Mutations in a minibinder against FliW

The target was the flagellar assembly factor FliW from Bacillota: MKANTRLFGEIDIADDKIITLEDGMIGLPEYRNFALIFDEEKEKDKSSVMWFQSMDDPHTAFPVMQPNLVRPDYNPMVNDEMLRPLGGMTEDNTYVLVTLTAAPDPKDTSVNLKAPIVINTDTRRGAQIIVEDDYPVKYKIYDVVKGKKKAEE

The starting binder was: QKLSLKAASPSSPRGRRLLEALSTGRSFTSESYKRLLEKFKNDGEEYRFFAISDWIYEQLKDQ

Predicted starting complex, target first:
């Protein structure tokens, strides 16, 4: 699948590597086909913001990260019926991402813990869902990330 | 019936395997990164995303 992306120029992703959200992103049902783009050299060291690149609208990519990097106790509980369309889900095939919003003031940078993107790595099917747990839509990460560095020192 | 969405640690073998399973299989070269950074160095919104990404990496790289 080819796309002339705003961020990455022309990319050609094998069709069997595409991640499919049958219902799209929340409020954007047409955004169904994605490629997850990350720097493999940086990810060897286990942290970065990644890009959930739309292949349906090449101008659009959603910045995403794993929620446990900034909220280690992140553990929403969801009805398994919500995830049945993704195929059989286990801890060995479930991948979770949250969207990141950068702000002009970096202290206001946030992640959406209320609406994770859940992906079955065996089927490459995913969904953005709204969890019932009392997690914030705008979870500010600057002080959390800074505090983790300080605690490790 | 409820399922936990607790993620594997990114530094764990399971966390690395899960991310690798979502790889596109194409190489992402340092030259591609150079072009991306130069393209956005004068575009404040996209530059902020890369700046915060690098800052997050620097703070969390030993997890």
């Amino acid at each position: 699948m080819k796309a002339n992306t705003r961020l990455f120029g022309e990319i050609d992703i094998a069709d069997d590597k595409i991640i499919t959200l049958e219902d799209g992103m929340i409020g954007l049902p047409e955004y169904r086909n994605f490629a997850l783009i990350f720097d493999e050299e940086k990810e060897k060291d286990k942290s970065s913001v990644m890009w959930f690149q739309s292949m349906d609208d090449p101008h659009t990519a959603f910045p995403v990260m794993q929620p446990n990097l900034v909220r280690p106790d992140y553990n929403p509980m969801v009805n398994d019926e919500m995830l049945r369309p993704l195929g059989g889900m286990t801890e060995d095939n479930t991948y979770v991402l949250v969207t990141l919003t950068a702000a002009p003031d970096p202290k206001d940078t946030s992640v959406n813990l209320k609406a994770p993107i859940v992906i079955n790595t065996d089927t490459r099917r995913g969904a953005q869902i709204i969890v019932e747990d009392d997690y914030p839509v705008k979870y500010k990460i600057y002080d959390v990330v800074k505090g983790k560095k300080k605690a490790e020192e | 019936q409820k399922l936990s969405l607790k993620a594997a640690s990114p530094s764990s073998p399971r966390g690395r395997r899960l991310l690798e399973a979502l790889s596109t299989g194409r190489s992402f070269t340092s030259e591609s990164y150079k072009r991306l950074l130069e393209k956005f160095k004068n575009d404040g919104e996209e530059y902020r995303f890369f700046a915060i990404s690098d800052w997050i990496y620097e703070q969390l790289k030993d997890q």

All structures and binding outcomes below were computed, and none was measured.

With Ser11Trp + Leu19Arg in the binder, the target was predicted to be engaged worse than by the starting design, which remained the current lead. Trp11 reached target Leu69. Arg19 retained leucine's packing on target Phe38, Met50 and Tyr95 and hydrogen-bonded to the Ser47 backbone, but brought a charge to a largely hydrophobic patch. Either mutation could have been responsible.

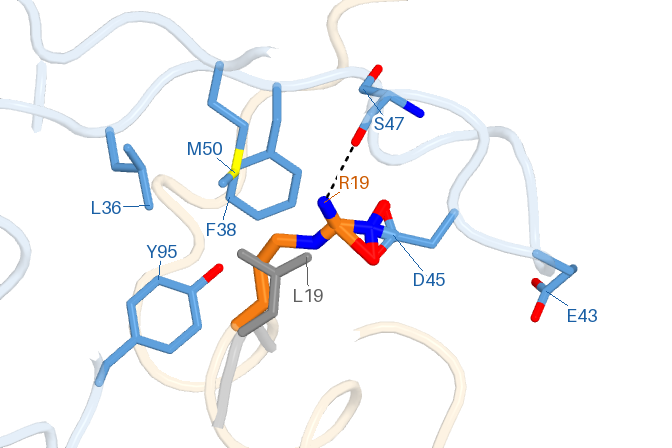
Leu19Arg near target Phe38, Ser47, Met50 and Tyr95, with the old side chain gray, the new one orange and target residues blue. These views use one predicted model apiece and draw its polar contacts as dashes; some don't hold up in repeat predictions, and the text doesn't count them.

Against the target, Leu19Gly made for a far worse predicted binder. The mutant could not be placed reliably. Glycine removes the side chain that covered target Phe38, Met50 and Tyr95 and also destabilizes helices, so both packing and the binder's first helix may have suffered.

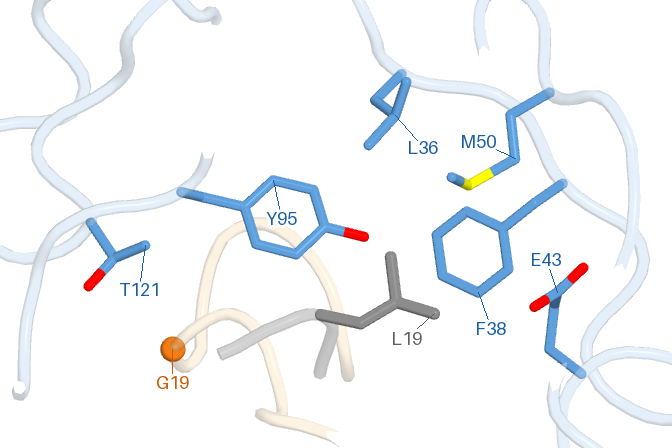
Leu19Gly overlaid on the earlier design's pose, near target Phe38, Met50 and Tyr95.

According to the prediction, Leu19Arg alone made the binder worse at holding the target. Arginine kept leucine's neighbors and added a salt bridge to target Glu43. The patch apparently preferred a compact hydrophobic side chain, even when a charged one found a partner.

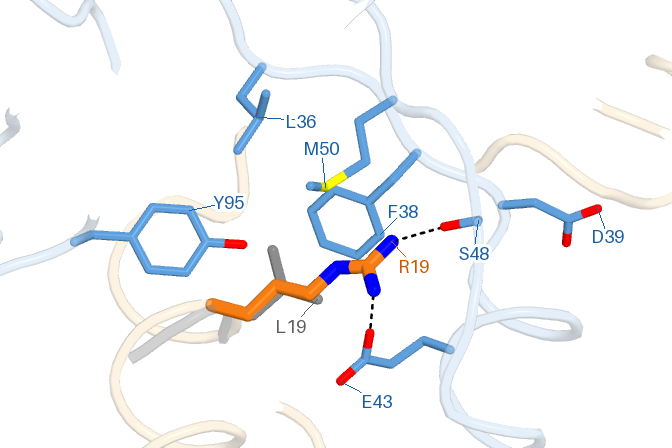
Leu19Arg near target Phe38, Glu43, Met50 and Tyr95.

With Arg26Ile + Glu46Met in place, predicted engagement improved, and this mutant became the current lead. Ile26 settled against target Ile13, which arginine had only grazed. Met46 exchanged a salt bridge with target Arg6 for packing on Leu7, while binder Asp43 took over the bridge. Both mutations matched nonpolar side chains to nonpolar surface, a plausible source of their joint benefit.

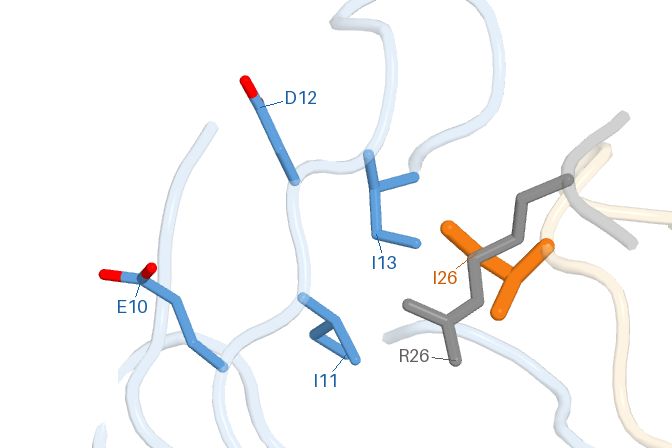
Arg26Ile beside target Glu10, Ile11, Asp12 and Ile13.

Leu18Ser + Thr29His made for a worse binder in the model. Leu18 had rested on target Asn93, Tyr95 and Thr121, whereas the small, polar serine reached only Tyr95. Nearby, the salt bridge from binder Arg14 to target Glu91 disappeared. His29 gained contact with target Glu41, but the pair may have loosened the first helix overall.

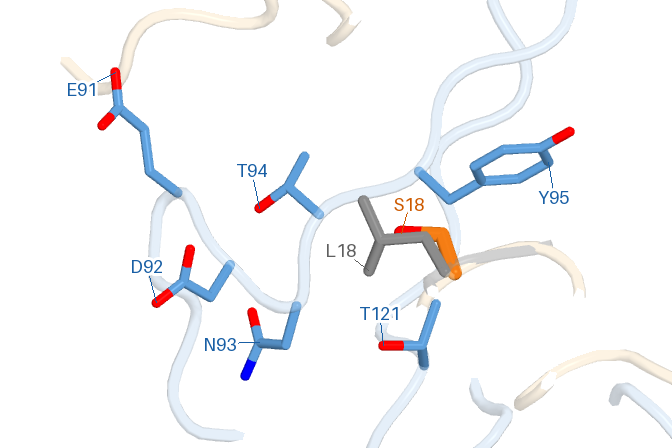
Leu18Ser near target Asn93, Tyr95 and Thr121.

According to the prediction, Lys2Ala + Thr24Arg left the binder far worse at holding the target. Lys2 had lain against target Met77 and Thr24 against target Ile13. The mutations shortened one side chain and put a long, charged one beside a hydrophobic residue, but without a dependable structure the cause remained unresolved.

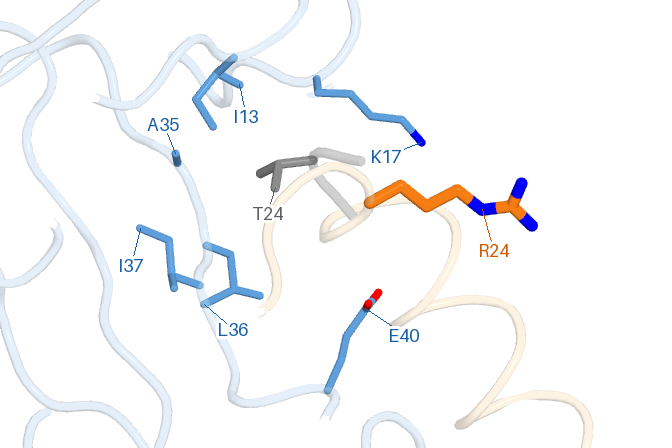
Thr24Arg near target Ile13, Lys17, Ala35 and Glu40.

With Ser11Pro + Leu18Arg in place, the target was predicted to be engaged far worse than by the current lead. Arg18 left target Tyr95 and Thr121 and hydrogen-bonded to the backbone of Glu91 and Thr94, perhaps a poor exchange for leucine's packing. Pro11 made no lasting contact, but could have constrained its loop, where binder Pro10 lost target Leu69.

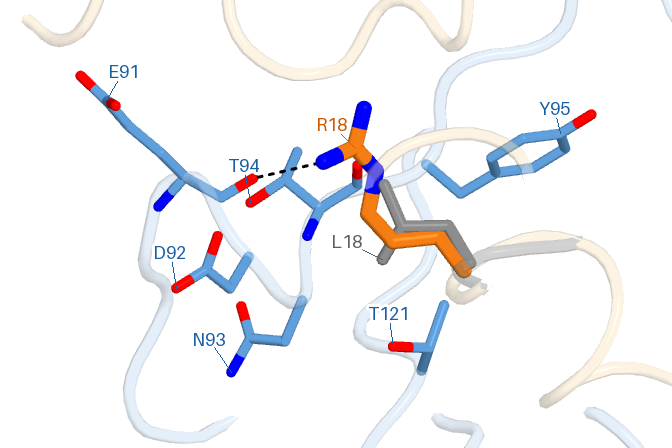
Leu18Arg near target Glu91, Thr94, Tyr95 and Thr121.

Gln59Val made for an essentially unchanged predicted binder and was not kept. Valine, in the binder's third helix, preserved the contact with target Val145 and added Lys149. Contacts elsewhere were both gained and lost, with no clear net effect.

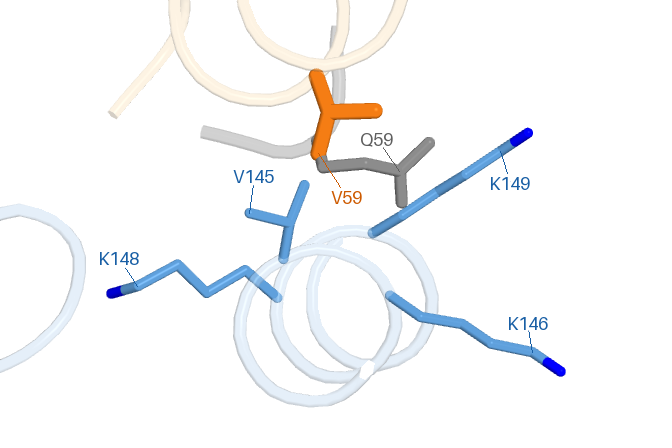
Gln59Val beside target Val145 and Lys149.

In the prediction, Glu20Pro + Phe49Tyr made the binder far worse at holding the target. Tyr49 kept phenylalanine's packing on target Trp51, Pro63 and Ala102, extended it to Leu100 and Thr101, and hydrogen-bonded to the Ala102 backbone. Pro20 gave up glutamate's contact with target Lys44. Proline lacks the amide hydrogen that a helix uses and may have distorted the first helix, although a cost from the tyrosine hydroxyl could not be excluded.

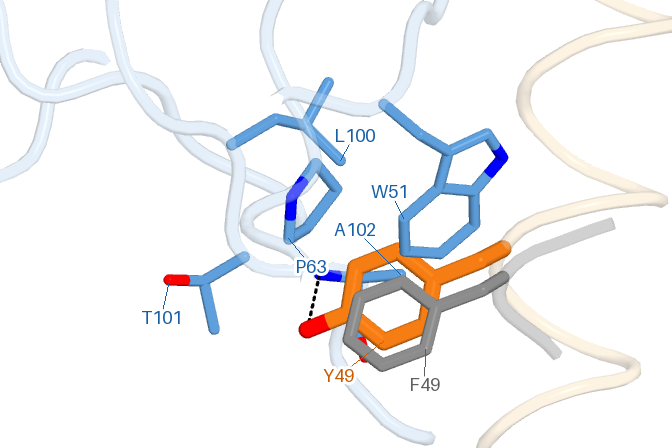
Phe49Tyr among target Trp51, Pro63, Leu100 and Ala102.

With Leu22Asn + Gln63His in place, modelled engagement was far worse, and no trustworthy arrangement emerged. Leu22 had nestled among target Ile19, Leu36, Tyr95, Ile119 and Thr121, while binder Gln63 only brushed target Lys148. Putting a polar amide in that hydrophobic pocket was the likelier problem, though it was not tested alone.

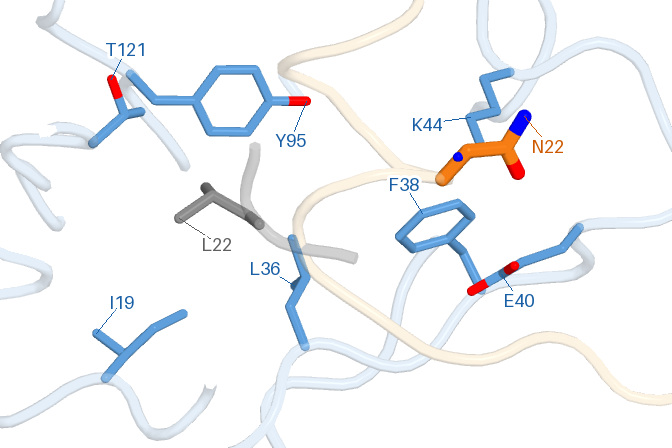
Leu22Asn overlaid on the earlier design's pose, near target Ile19, Leu36, Tyr95 and Thr121.

Against the target, Ser53Met made for a far better predicted binder, which became the current lead. Serine had touched only target Val49, whereas methionine reached Trp51, Pro63, Leu100 and Ala102. Its long, flexible, nonpolar side chain probably filled space that serine had left empty, alongside binder Phe49.

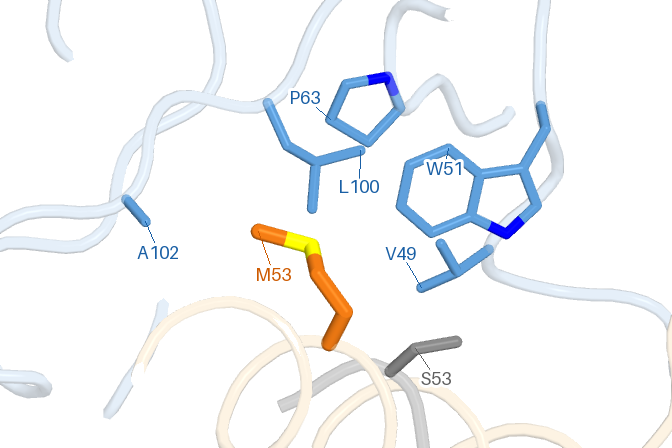
Ser53Met among target Val49, Trp51, Pro63, Leu100 and Ala102.

According to the prediction, Leu5Arg + Phe40Leu made the binder far worse at holding the target. Arg5 kept the backbone hydrogen bond to target Pro76, but abandoned Val96 and Val118 and formed a salt bridge with Asp80. Leu40 lost phenylalanine's contact with target Arg6. Packing was thus given up at separate sites, and the new bridge apparently did not compensate.

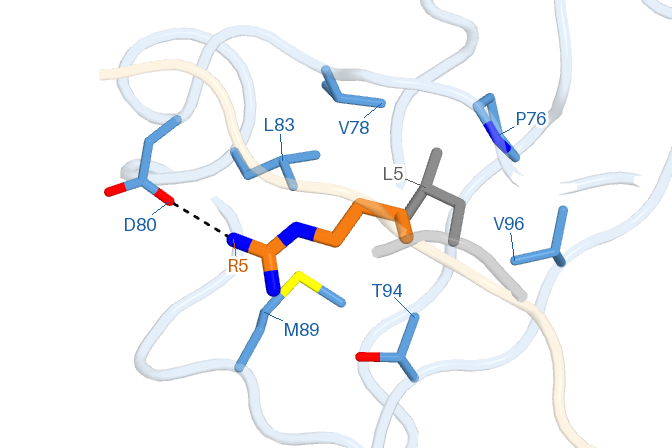
Leu5Arg near target Pro76, Val78, Asp80 and Val96.

With Thr29Asn + Gln59Val in place, the target was predicted to be engaged better, and the mutant became the current lead. Asn29 stayed on target Asp39 but released Glu41. Val59 added target Lys148 to its contacts with Val145 and Lys149, probably using the lysines' nonpolar stems. Gln59Val had been neutral before Met53 was present, so the gain could reflect Asn29, the new background or the combination. These modest contact changes did not settle it.

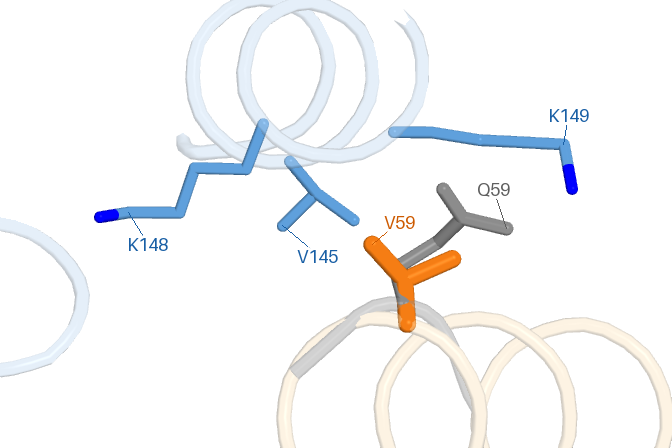
Gln59Val beside target Val145, Lys148 and Lys149.

Arg14Thr + Gly25Ala made for a worse binder in the model. Threonine, short and uncharged, could not maintain arginine's salt bridge to target Glu91. Ala25 lost the backbone hydrogen bond to target Glu40, perhaps because the loop needed a conformation that glycine adopts more easily. Either loss could have mattered.

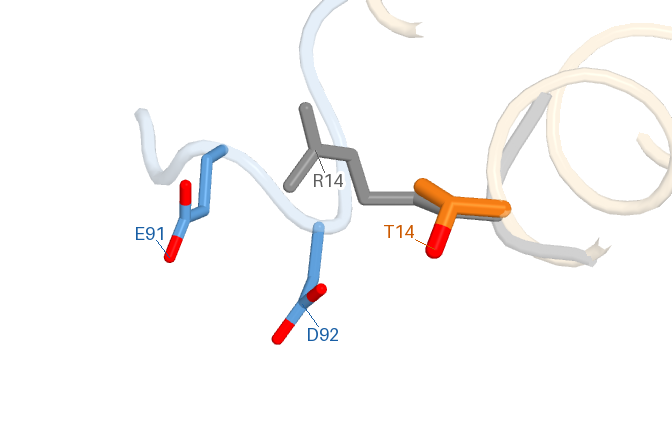
Arg14Thr near target Glu91 and Asp92.

In the prediction, Leu5Lys + Leu19Phe left the binder far worse at holding the target. Lys5 lost leucine's packing and its backbone bond to target Pro76, and the binder's N-terminal strand shifted along target Val78 and Asp80. Phe19 came away from target Phe38, Met50 and Tyr95. Charge at position 5 and rigid bulk at position 19 may each have contributed.

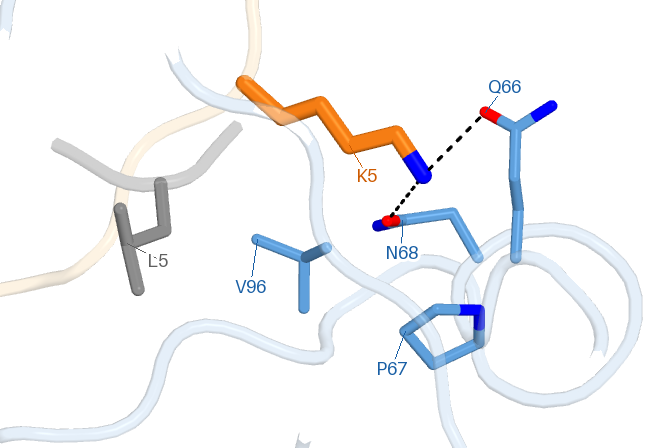
Leu5Lys near target Asn68 and Val96, with the old binder overlaid on the new pose.

With Leu18Phe + Phe28Met in place, predicted engagement was far worse than for the current lead. Phe18 spread onto target Asp92 and Thr94, but neighboring binder Leu19 lost target Phe38 and Tyr95, suggesting a displaced helix. Met28 still touched target Phe8, yet lost Trp51 and the backbone hydrogen bonds to Phe38 and Asp39. Staying hydrophobic was apparently not enough.

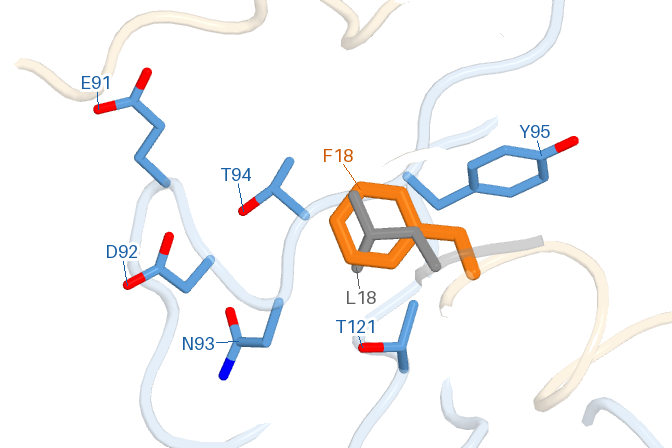
Leu18Phe near target Asp92, Thr94, Tyr95 and Thr121.

Against the target, Leu5Tyr made for a worse predicted binder. Tyrosine kept only target Val96, losing Pro76, Val78 and Val118 along with the backbone hydrogen bond, and flanking binder residues also lost contacts. Taken with the arginine and lysine mutants, this suggested a site suited to a medium-sized aliphatic side chain.

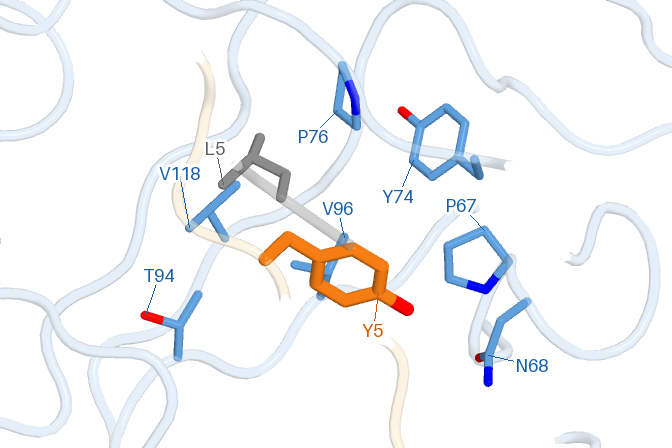
Leu5Tyr near target Pro76, Val96 and Val118.

According to the prediction, Met53Ile + Val59Pro made the binder far worse at holding the target. The shorter, branched Ile53 touched target Val49 and Leu100 but no longer reached Trp51, Pro63 or Ala102. Pro59 retained only target Lys149 and may have disturbed the third helix, so isoleucine's share of the loss was uncertain.

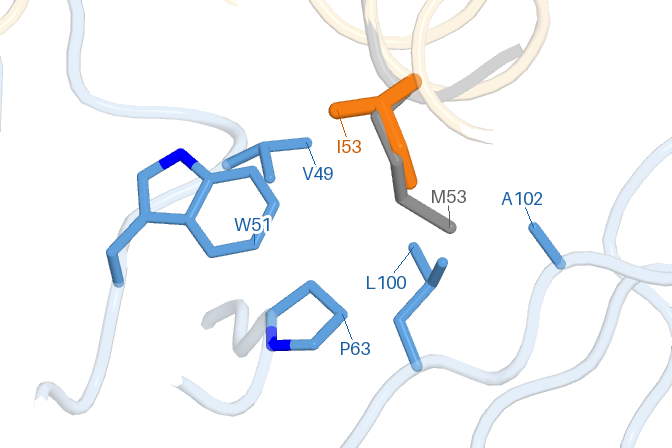
Met53Ile among target Val49, Trp51, Pro63, Leu100 and Ala102.

With Leu3Met + Leu60Lys in place, the target was predicted to be engaged far worse. Met3 kept the backbone pairing with target Val78 and added packing on Leu83, Met89 and Thr90. Lys60 lost leucine's contact with target Val145 and brought a positive charge close to Lys148. Repulsion and lost packing at position 60 offered a plausible explanation, although the mutations were not separated.

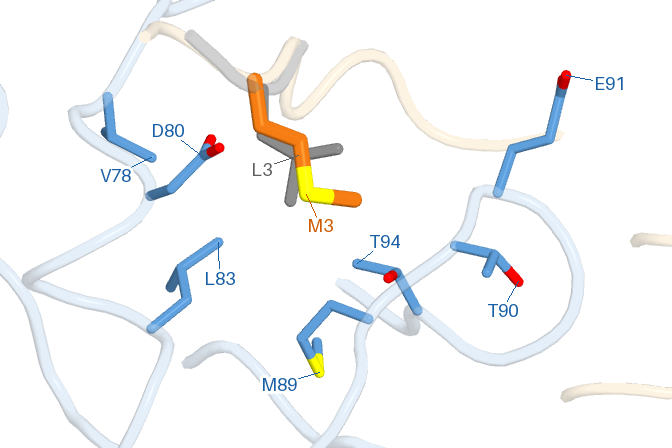
Leu3Met near target Val78, Leu83, Met89 and Thr90.

The best design carried Arg26Ile + Thr29Asn + Glu46Met + Ser53Met + Gln59Val. It had a confidently modelled interface and was predicted to bind far better than the starting design.

Its sequence was: QKLSLKAASPSSPRGRRLLEALSTGISFNSESYKRLLEKFKNDGEMYRFFAIMDWIYEVLKDQ

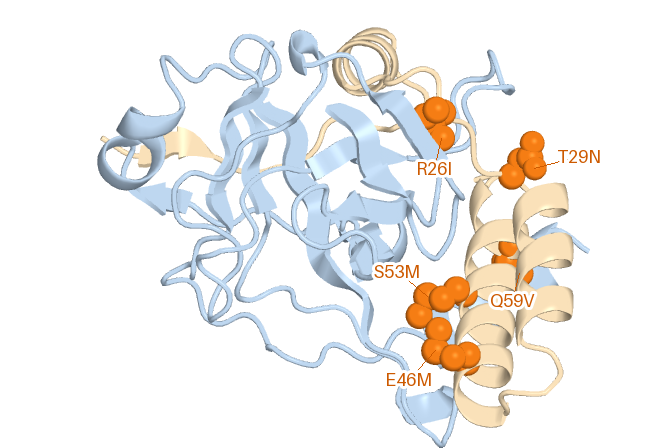
The final complex, with the target pale blue, the binder pale orange and side chains that differ from the start as orange spheres.

The predictions favored a binder that covered FliW's hydrophobic patches with closely fitting side chains. The clearest gain came from a long, flexible nonpolar residue at binder position 53, reaching target Trp51, Pro63, Leu100 and Ala102 beside binder Phe49. Leucine was preferred at position 5, against target Pro76, Val78, Val96 and Val118, and at position 19, against target Phe38, Met50 and Tyr95. Paired mutations gave less direct support for leucine at 18 and 22 around target Tyr95 and Thr121, phenylalanine at 28 near target Phe8 and Trp51, leucine at 60 on target Val145, and nonpolar residues at 26 and 46.

The favored design also retained backbone pairing from its N-terminal strand to target Val78 and Asp80 and from binder Phe28 to target Phe38 and Asp39, plus a salt bridge from binder Arg14 to target Glu91. The predictions argued against charged, polar or very small replacements for the interface leucines, and against aromatic rings in their place. Proline in a helix and positive charge near target Lys148 also appeared only in poorer mutants. Extra hydrogen bonds or salt bridges did not rescue mutants that had given up well-fitted packing.